Side-chain preferences at a helical site on a haloarchaeal protein

A lone phenylalanine stands among the aliphatic and charged side chains of the site studied here. It belongs to a winged helix-turn-helix DNA-binding protein from Halobacteria, whose C-terminal helices receive a 93-residue minibinder. All structures are computed, and every ranking is a prediction drawn from a modelled interface, with nothing measured.

The target sequence, possibly a single domain, is MSVTSKVAHELNDADKLILDELAEGRNLSQNLANELGYSRQYIHNRLQMLKAADYVKNVGGGLYELVDDPRGGDVGERQDELDQLRDRIVELEERIDEAFEAAEATVEAIENVNGDDAHERAKEVVTALKEEVDE

The starting binder is MSEEERKVLIKAMRLALKLLRLLKKGDISIDELEEMFEEIYEEIEGIVENIVTPENYEFLKGIEDVLIEFLEAAKEFLKEKRRIVDELSSKSS

In silico complex, binder last:
């Protein structure tokens, strides 16, 4: 058979929920059933269909992993959204670190009786914390 | 600036450092933020009210204004961090 053609299976509501959960990481079929409110047998049947379509795989012991989300950009889009949120947390923590350095510099400037420098360093604390929406 | 004024400002800035650590961990409420800030504000206000030289008044008032802006920026920072953490939890569950 030189050409293998599979008609894309239409996803039902349970399939979409399973794919959404697996987009967040590997998951057990029993946990999917519990989380989504379906019977174990029904989830197993849906996972077998998704596996047969190469959308998910069993990596061992009933642990499933997303391989290819047939909804296309939804998998990549969800991973991009999670990565953007994680990057935002890192950015916020960097702004705190900058504010901390400015506050330490303010203390040092005050201890050295350098009022102009102290005032400027203190303003930098606020600048580091403020949200910049549009420049 | 007198030594007394310098000591109060250093105390205020060290409290700001403590608040920054709490903001990073996210273990503080808006009410707790405001309570800690009120301690700083009362001490600085007491000094500002007793200043007789224009130069010292301008400097201490400038620092007081920065601390007020710091409180507002810290509240917005905490709200944004909580929003992101809640959204991550919702999308990850």
């Amino acid at each position: 058979m030189s050409v293998t053609s599979k008609v894309a299976h239409e996803l039902n509501d349970a399939d979409k929920l399973i794919l959404d959960e697996l987009a967040e990481g590997r998951n057990l079929s029993q946990n999917l059933a519990n989380e989504l409110g379906y019977s174990r047998q029904y989830i197993h049947n849906r996972l077998q269909m998704l596996k047969a379509a190469d959308y998910v795989k069993n990596v061992g012991g009933g642990l499933y992993e997303l391989v290819d989300d047939p909804r296309g950009g939804d998998v990549g889009e969800r991973q991009d959204e999670l990565d953007q949120l994680r990057d935002r947390i890192v950015e916020l923590e960097e702004r705190i670190d900058e504010a901390f350095e400015a506050a330490e510099a303010t203390v040092e400037a005050i201890e050295n009786v350098n009022g102009d420098d102290a005032h400027e360093r203190a303003k930098e604390v606020v600048t580091a914390l403020k949200e910049e929406v549009d420049e | 600036m007198s030594e007394e004024e310098r000591k109060v400002l250093i105390k205020a800035m060290r409290l700001a450092l403590k608040l920054l650590r709490l903001l990073k961990k996210g273990d503080i409420s808006i009410d707790e933020l405001e309570e800690m800030f009120e301690e700083i504000y009362e001490e600085i206000e007491g000094i500002v009210e007793n200043i007789v030289t224009p130069e010292n008044y301008e400097f201490l008032k400038g620092i007081e204004d920065v601390l007020i802006e710091f409180l507002e920026a810290a509240k917005e920072f905490l709200k944004e961090k909580r929003r992101i953490v809640d959204e991550l939890s919702s999308k990850s569950s």

Binder helix 1 lies along the target from I96 to E111, passing the phenylalanine, F100. Binder helix 3 follows G115 to K130, then reaches L92 and the stretch around L85. Below, substitutions are always in the binder and the residues they touch are the target's. Each trial is compared with the baseline, the best design so far.

The first trial changes F to W at position 77, V to F at 85 and S to R at 92, all in helix 3. F77 rests against L92, R95, I96 and L129, while V85 grazes I89 and S92 grazes L82. The ranking hardly moves, and the baseline stays. W77 keeps the hydrophobic partners and hydrogen-bonds to the L92 backbone, and F85 settles on I89. The larger rings seem to fit without net benefit.

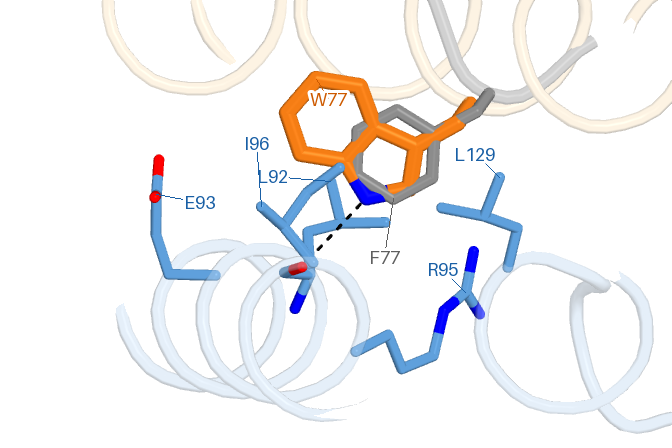
F to W at position 77 near target L92, I96 and L129, with the old side chain gray, the new one orange and target residues blue. Throughout, dashed lines are the polar contacts of just the one model drawn; the text counts only contacts that most of the models share.

Trial 2 alters helix 1: M to L at position 13, L to F at 20 and K to I at 24. M13 touches A103, T106 and V107; L20 meets A99, F100 and L129; K24 lies on I96 and pairs with D97. This variant ranks far lower, has no reliable pose and is dropped. Crowding beside F100 or loss of the salt bridge could be responsible.

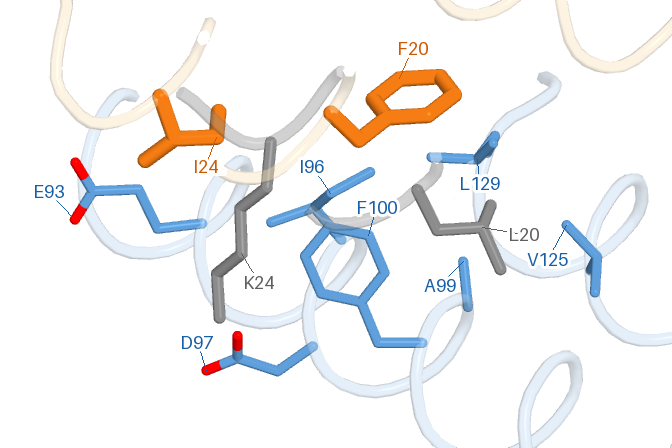
L to F at position 20 and K to I at 24, near target I96, D97 and F100.

Trial 3 substitutes I to T at position 10, E to K at 69 and L to P at 88. The original residues contact V107, I110 and E111, then V126, then L85, respectively. A far lower ranking follows, with no trustworthy placement, so the baseline holds. Threonine offers less hydrophobic surface, lysine reverses a charge and proline disrupts helices; any might contribute.

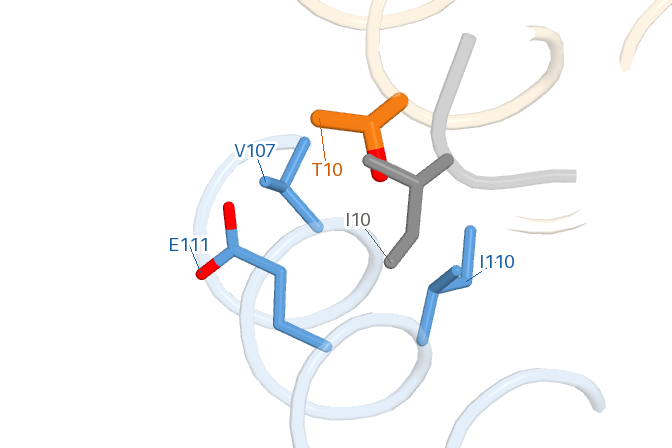
I to T at position 10, beside target V107, I110 and E111.

Trial 4 makes one substitution, V to W at position 66, where valine sits against A122 and K123. The design ranks about level and is not kept. Tryptophan hydrogen-bonds to the A122 backbone and reaches V125 and V126, but binder F59 and I63 lose contacts between G115 and H119. Gains and losses plausibly cancel.

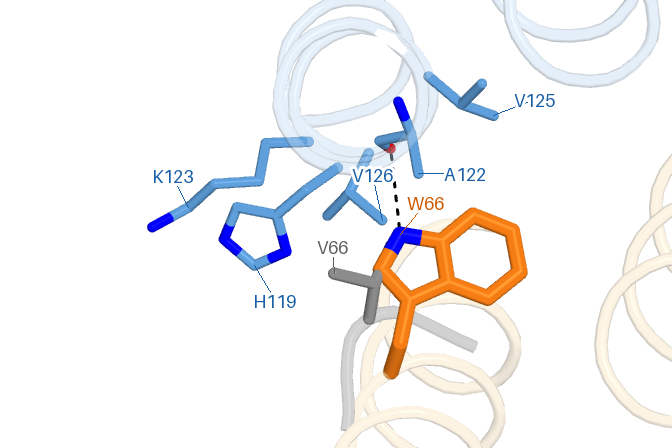
V to W at position 66, with target A122, K123, V125 and V126.

Trial 5 combines R to I at position 6, R to F at 14 and A to R at 74. R6 leans on I110, whereas R14 only brushes E111 and A74 only brushes L129. The result ranks far lower and is discarded, with no dependable pose. One possibility is that arginine is too long and polar for the space near L129.

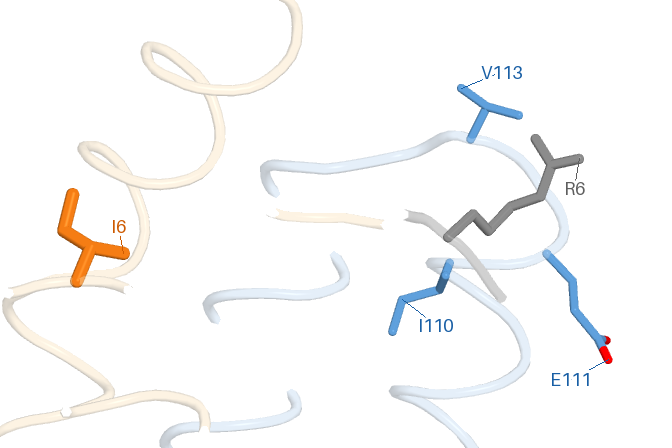
R to I at position 6, overlaid on the earlier pose near target I110, E111 and V113.

Trial 6 brings L to A at position 17, K to Q at 24 and K to N at 91. L17 covers F100, A103 and E104, K24 pairs with D97, and K91 pairs with E81 while touching L82 and R78. The ranking is essentially unchanged, as is the baseline. A17 retains only F100, Q24 hydrogen-bonds to D97 and N91 to R78. Neutral polar groups can apparently stand in for these salt bridges.

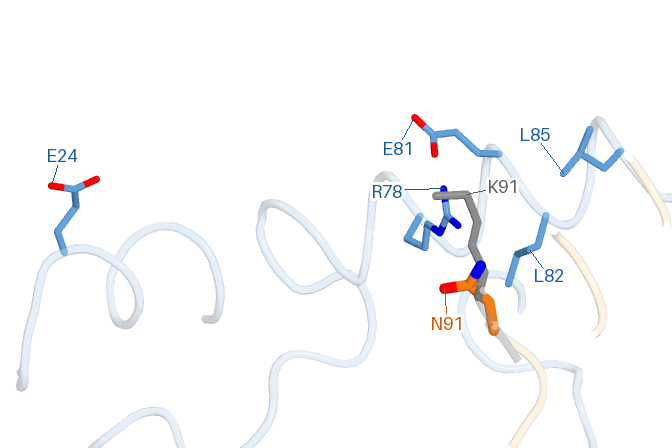
K to N at position 91, near target R78, E81 and L82.

Trial 7 introduces F to W at position 59, A to L at 74 and S to D at 93. F59 lies over G115, A118 and H119, A74 skims L129, and S93 at the tail has no stable partner. The variant ranks far lower, cannot be placed with confidence and is set aside. Both trials that enlarge position 74 fare badly, suggesting limited room, though neither isolates it.

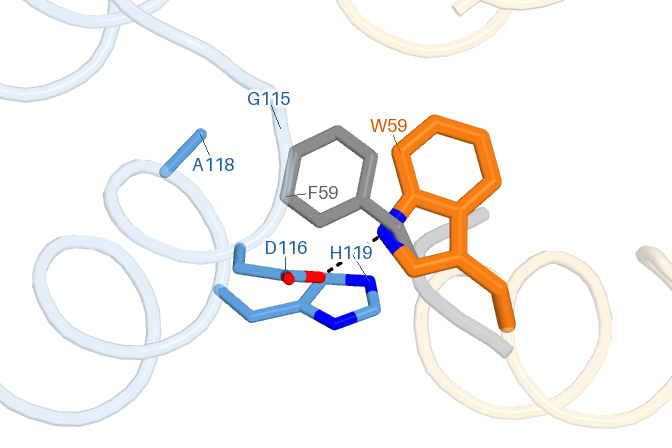
F to W at position 59, with target G115, A118 and H119.

Trial 8 pairs V to Y at position 66, next to A122 and K123, with E to Q at 69, on V126. It ranks lower, leaving the baseline in place. Y66 hydrogen-bonds to the A122 backbone and reaches V126, which Q69 now scarcely meets. Contacts with V107, E104 and G115 disappear elsewhere, so the ring may shift the binder, although tryptophan is tolerated here and Q69 may share the blame.

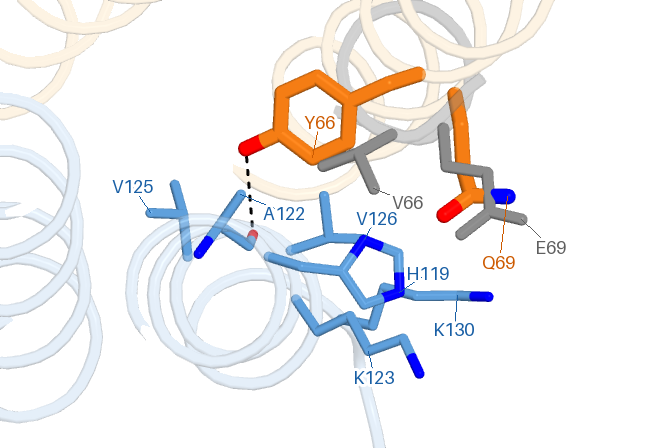
V to Y at position 66 and E to Q at 69, near target A122, K123 and V126.

Trial 9 changes only K to M at position 81, where lysine lies against L92. The design ranks far lower, without a credible pose, and is abandoned. Methionine could make similar hydrophobic contact, so packing does not explain this. The missing positive charge, near E93 on an acidic target, is a likelier cause.

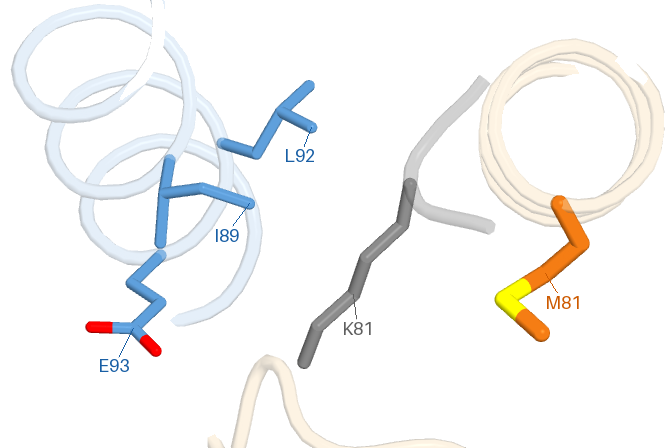
K to M at position 81, overlaid on the earlier pose beside target I89, L92 and E93.

Trial 10 tests K to Q at position 91, whose lysine meets E81, L82 and the R78 backbone. It ranks much the same and is not adopted. Glutamine keeps only L82, implying, as in trial 6, that this salt bridge is dispensable.

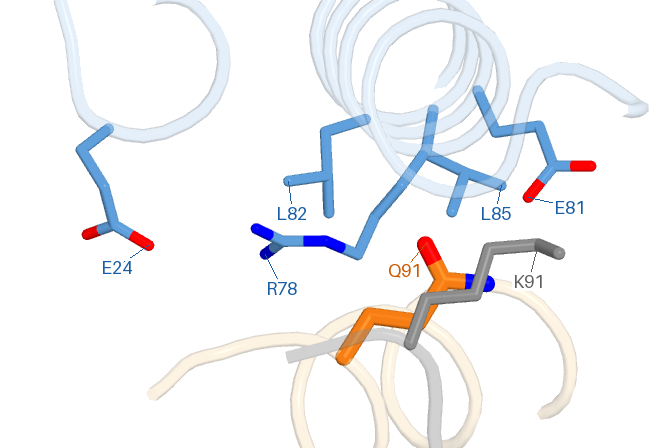
K to Q at position 91, near target R78, E81 and L82.

Trial 11 makes L to M at position 17, against F100, A103 and E104, and L to Y at 88, against L85. This design ranks higher and becomes the baseline. M17 keeps the same partners, while Y88 spreads across L82, L85 and R86 and hydrogen-bonds to R86. Binder K24 also reaches E93. The ring's broader coverage is a plausible explanation, but the substitutions are not tested separately.

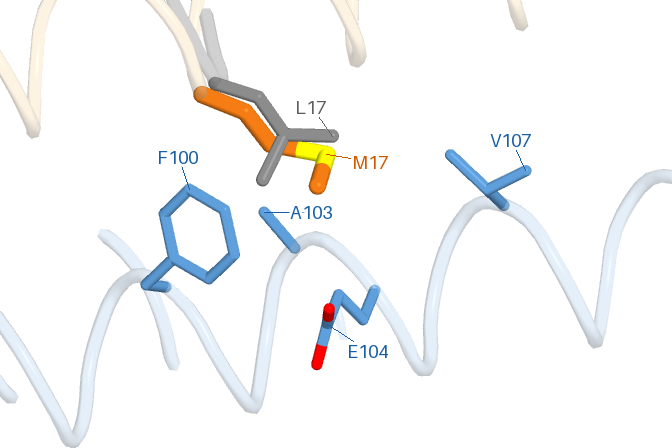
L to M at position 17, with target F100, A103 and E104.

Trial 12 applies R to K at position 6, F to L at 70 and V to I at 85. R6 touches I110, F70 spans V125 and L129, and V85 grazes I89. With no real change in rank, the baseline remains. K6 and I85 behave like their predecessors, and L70 holds V125 but loses L129. Other binder residues around L129 may cushion that loss.

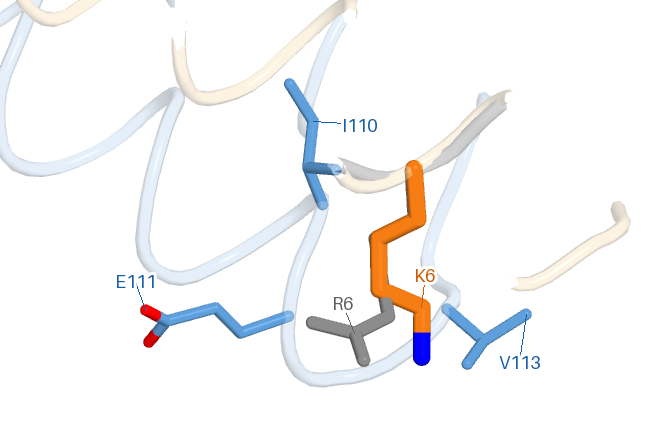
R to K at position 6, near target I110, E111 and V113.

Trial 13 joins R to Q at position 6, L to A at 9 and E to K at 87. R6 rests on I110, L9 now only skims it, and E87 lies on L85. The combination ranks higher, and all three are carried forward. Q6 hydrogen-bonds to the I110 backbone and K87 forms a salt bridge with E81. Binder M1 reaches V113, and binder F59 trades A118 for I110. Closer packing and better charge matching could both help.

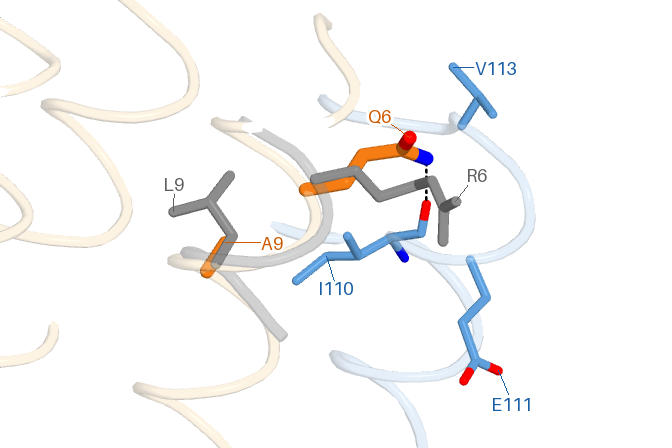
R to Q at position 6 and L to A at 9, near target I110 and V113.

Trial 14 makes I to Y at position 63, which lightly touches A122, and Y to H at 88, which covers L82, L85 and R86. It ranks alongside the baseline and is not retained. The pose differs, however: Y63 has no consistent partner, and H88 touches L82 and hydrogen-bonds to E21, far away in the target sequence. The tie therefore says little about either residue in the original pose.

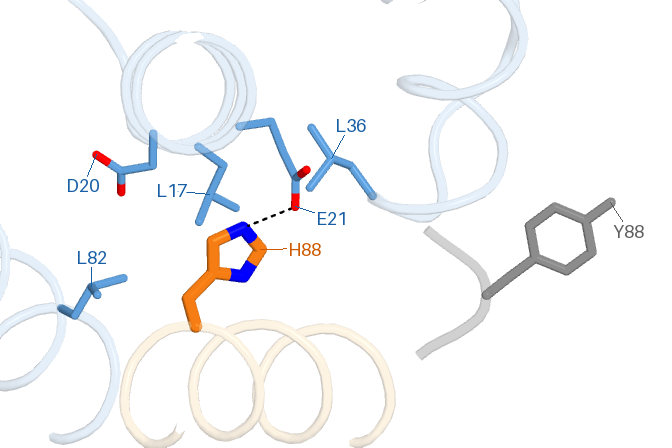
Y to H at position 88, with the old binder overlaid on the new pose near target E21 and L82.

Trial 15 reverses an earlier substitution with A to L at position 9, where alanine just brushes I110. Restoring leucine ranks lower, so alanine stays. L9 hardly touches I110 either, but binder F59 leaves I110 and returns to A118. The small residue probably helps indirectly, by making room for that ring.

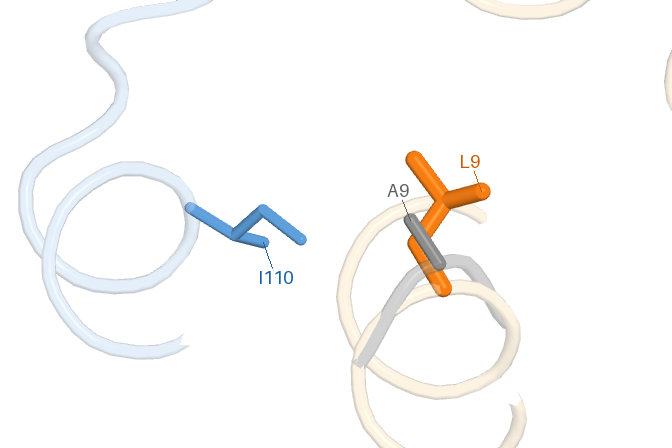
A to L at position 9, beside target I110.

Trial 16 tries V to I at position 66, against A122 and K123. The variant ranks higher and is kept. Isoleucine preserves both contacts and adds H119. One extra methylene appears to fill the space without the rearrangements seen with tryptophan and tyrosine.

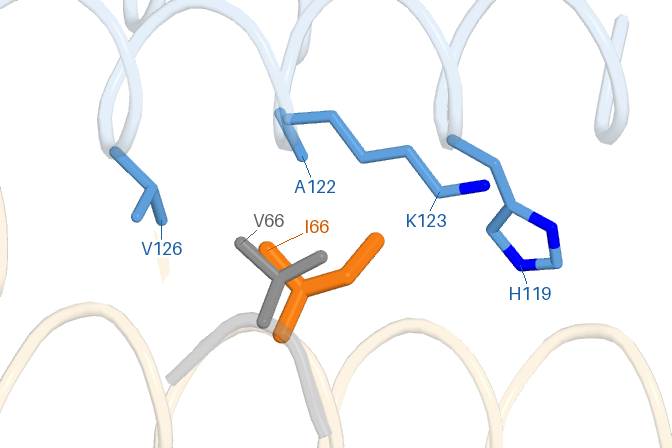
V to I at position 66, with target H119, A122 and K123.

This last design is the best overall, ranking far higher than the start with a confidently predicted interface. It carries Q6, A9, M17, I66, K87 and Y88, and its sequence is MSEEEQKVAIKAMRLAMKLLRLLKKGDISIDELEEMFEEIYEEIEGIVENIVTPENYEFLKGIEDILIEFLEAAKEFLKEKRRIVDKYSSKSS

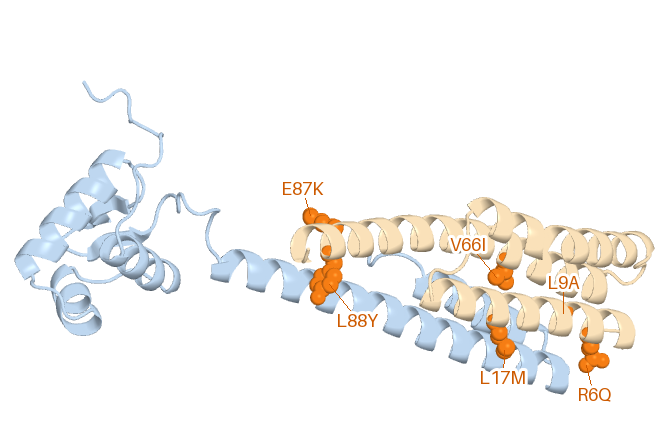
The final complex, target pale blue and binder pale orange, with side chains that differ from the start as orange spheres.

The predictions favor a long hydrophobic face on the binder. I10, M13, M17 and L20 cover the target from I110 back to I96, including F100. On helix 3, F59 meets target I110 and G115, F70 and F77 flank target L129, and I84 and Y88 cover target L82 to I89. The best individually supported choices are alanine at position 9, isoleucine at 66 and lysine at 81, which pairs with target E93 in the final model. Glutamine at 6, methionine at 17, lysine at 87 and tyrosine at 88 are favored as parts of combinations, while positions 24 and 91 tolerate neutral polar residues.

The models argue against removing the charge at 81 or restoring leucine at 9, and show no advantage for aromatic bulk at 66. More tentatively, since these changes come only in groups, they discourage enlarging positions 20, 59 and 74, making position 10 polar, or placing proline in helix 3.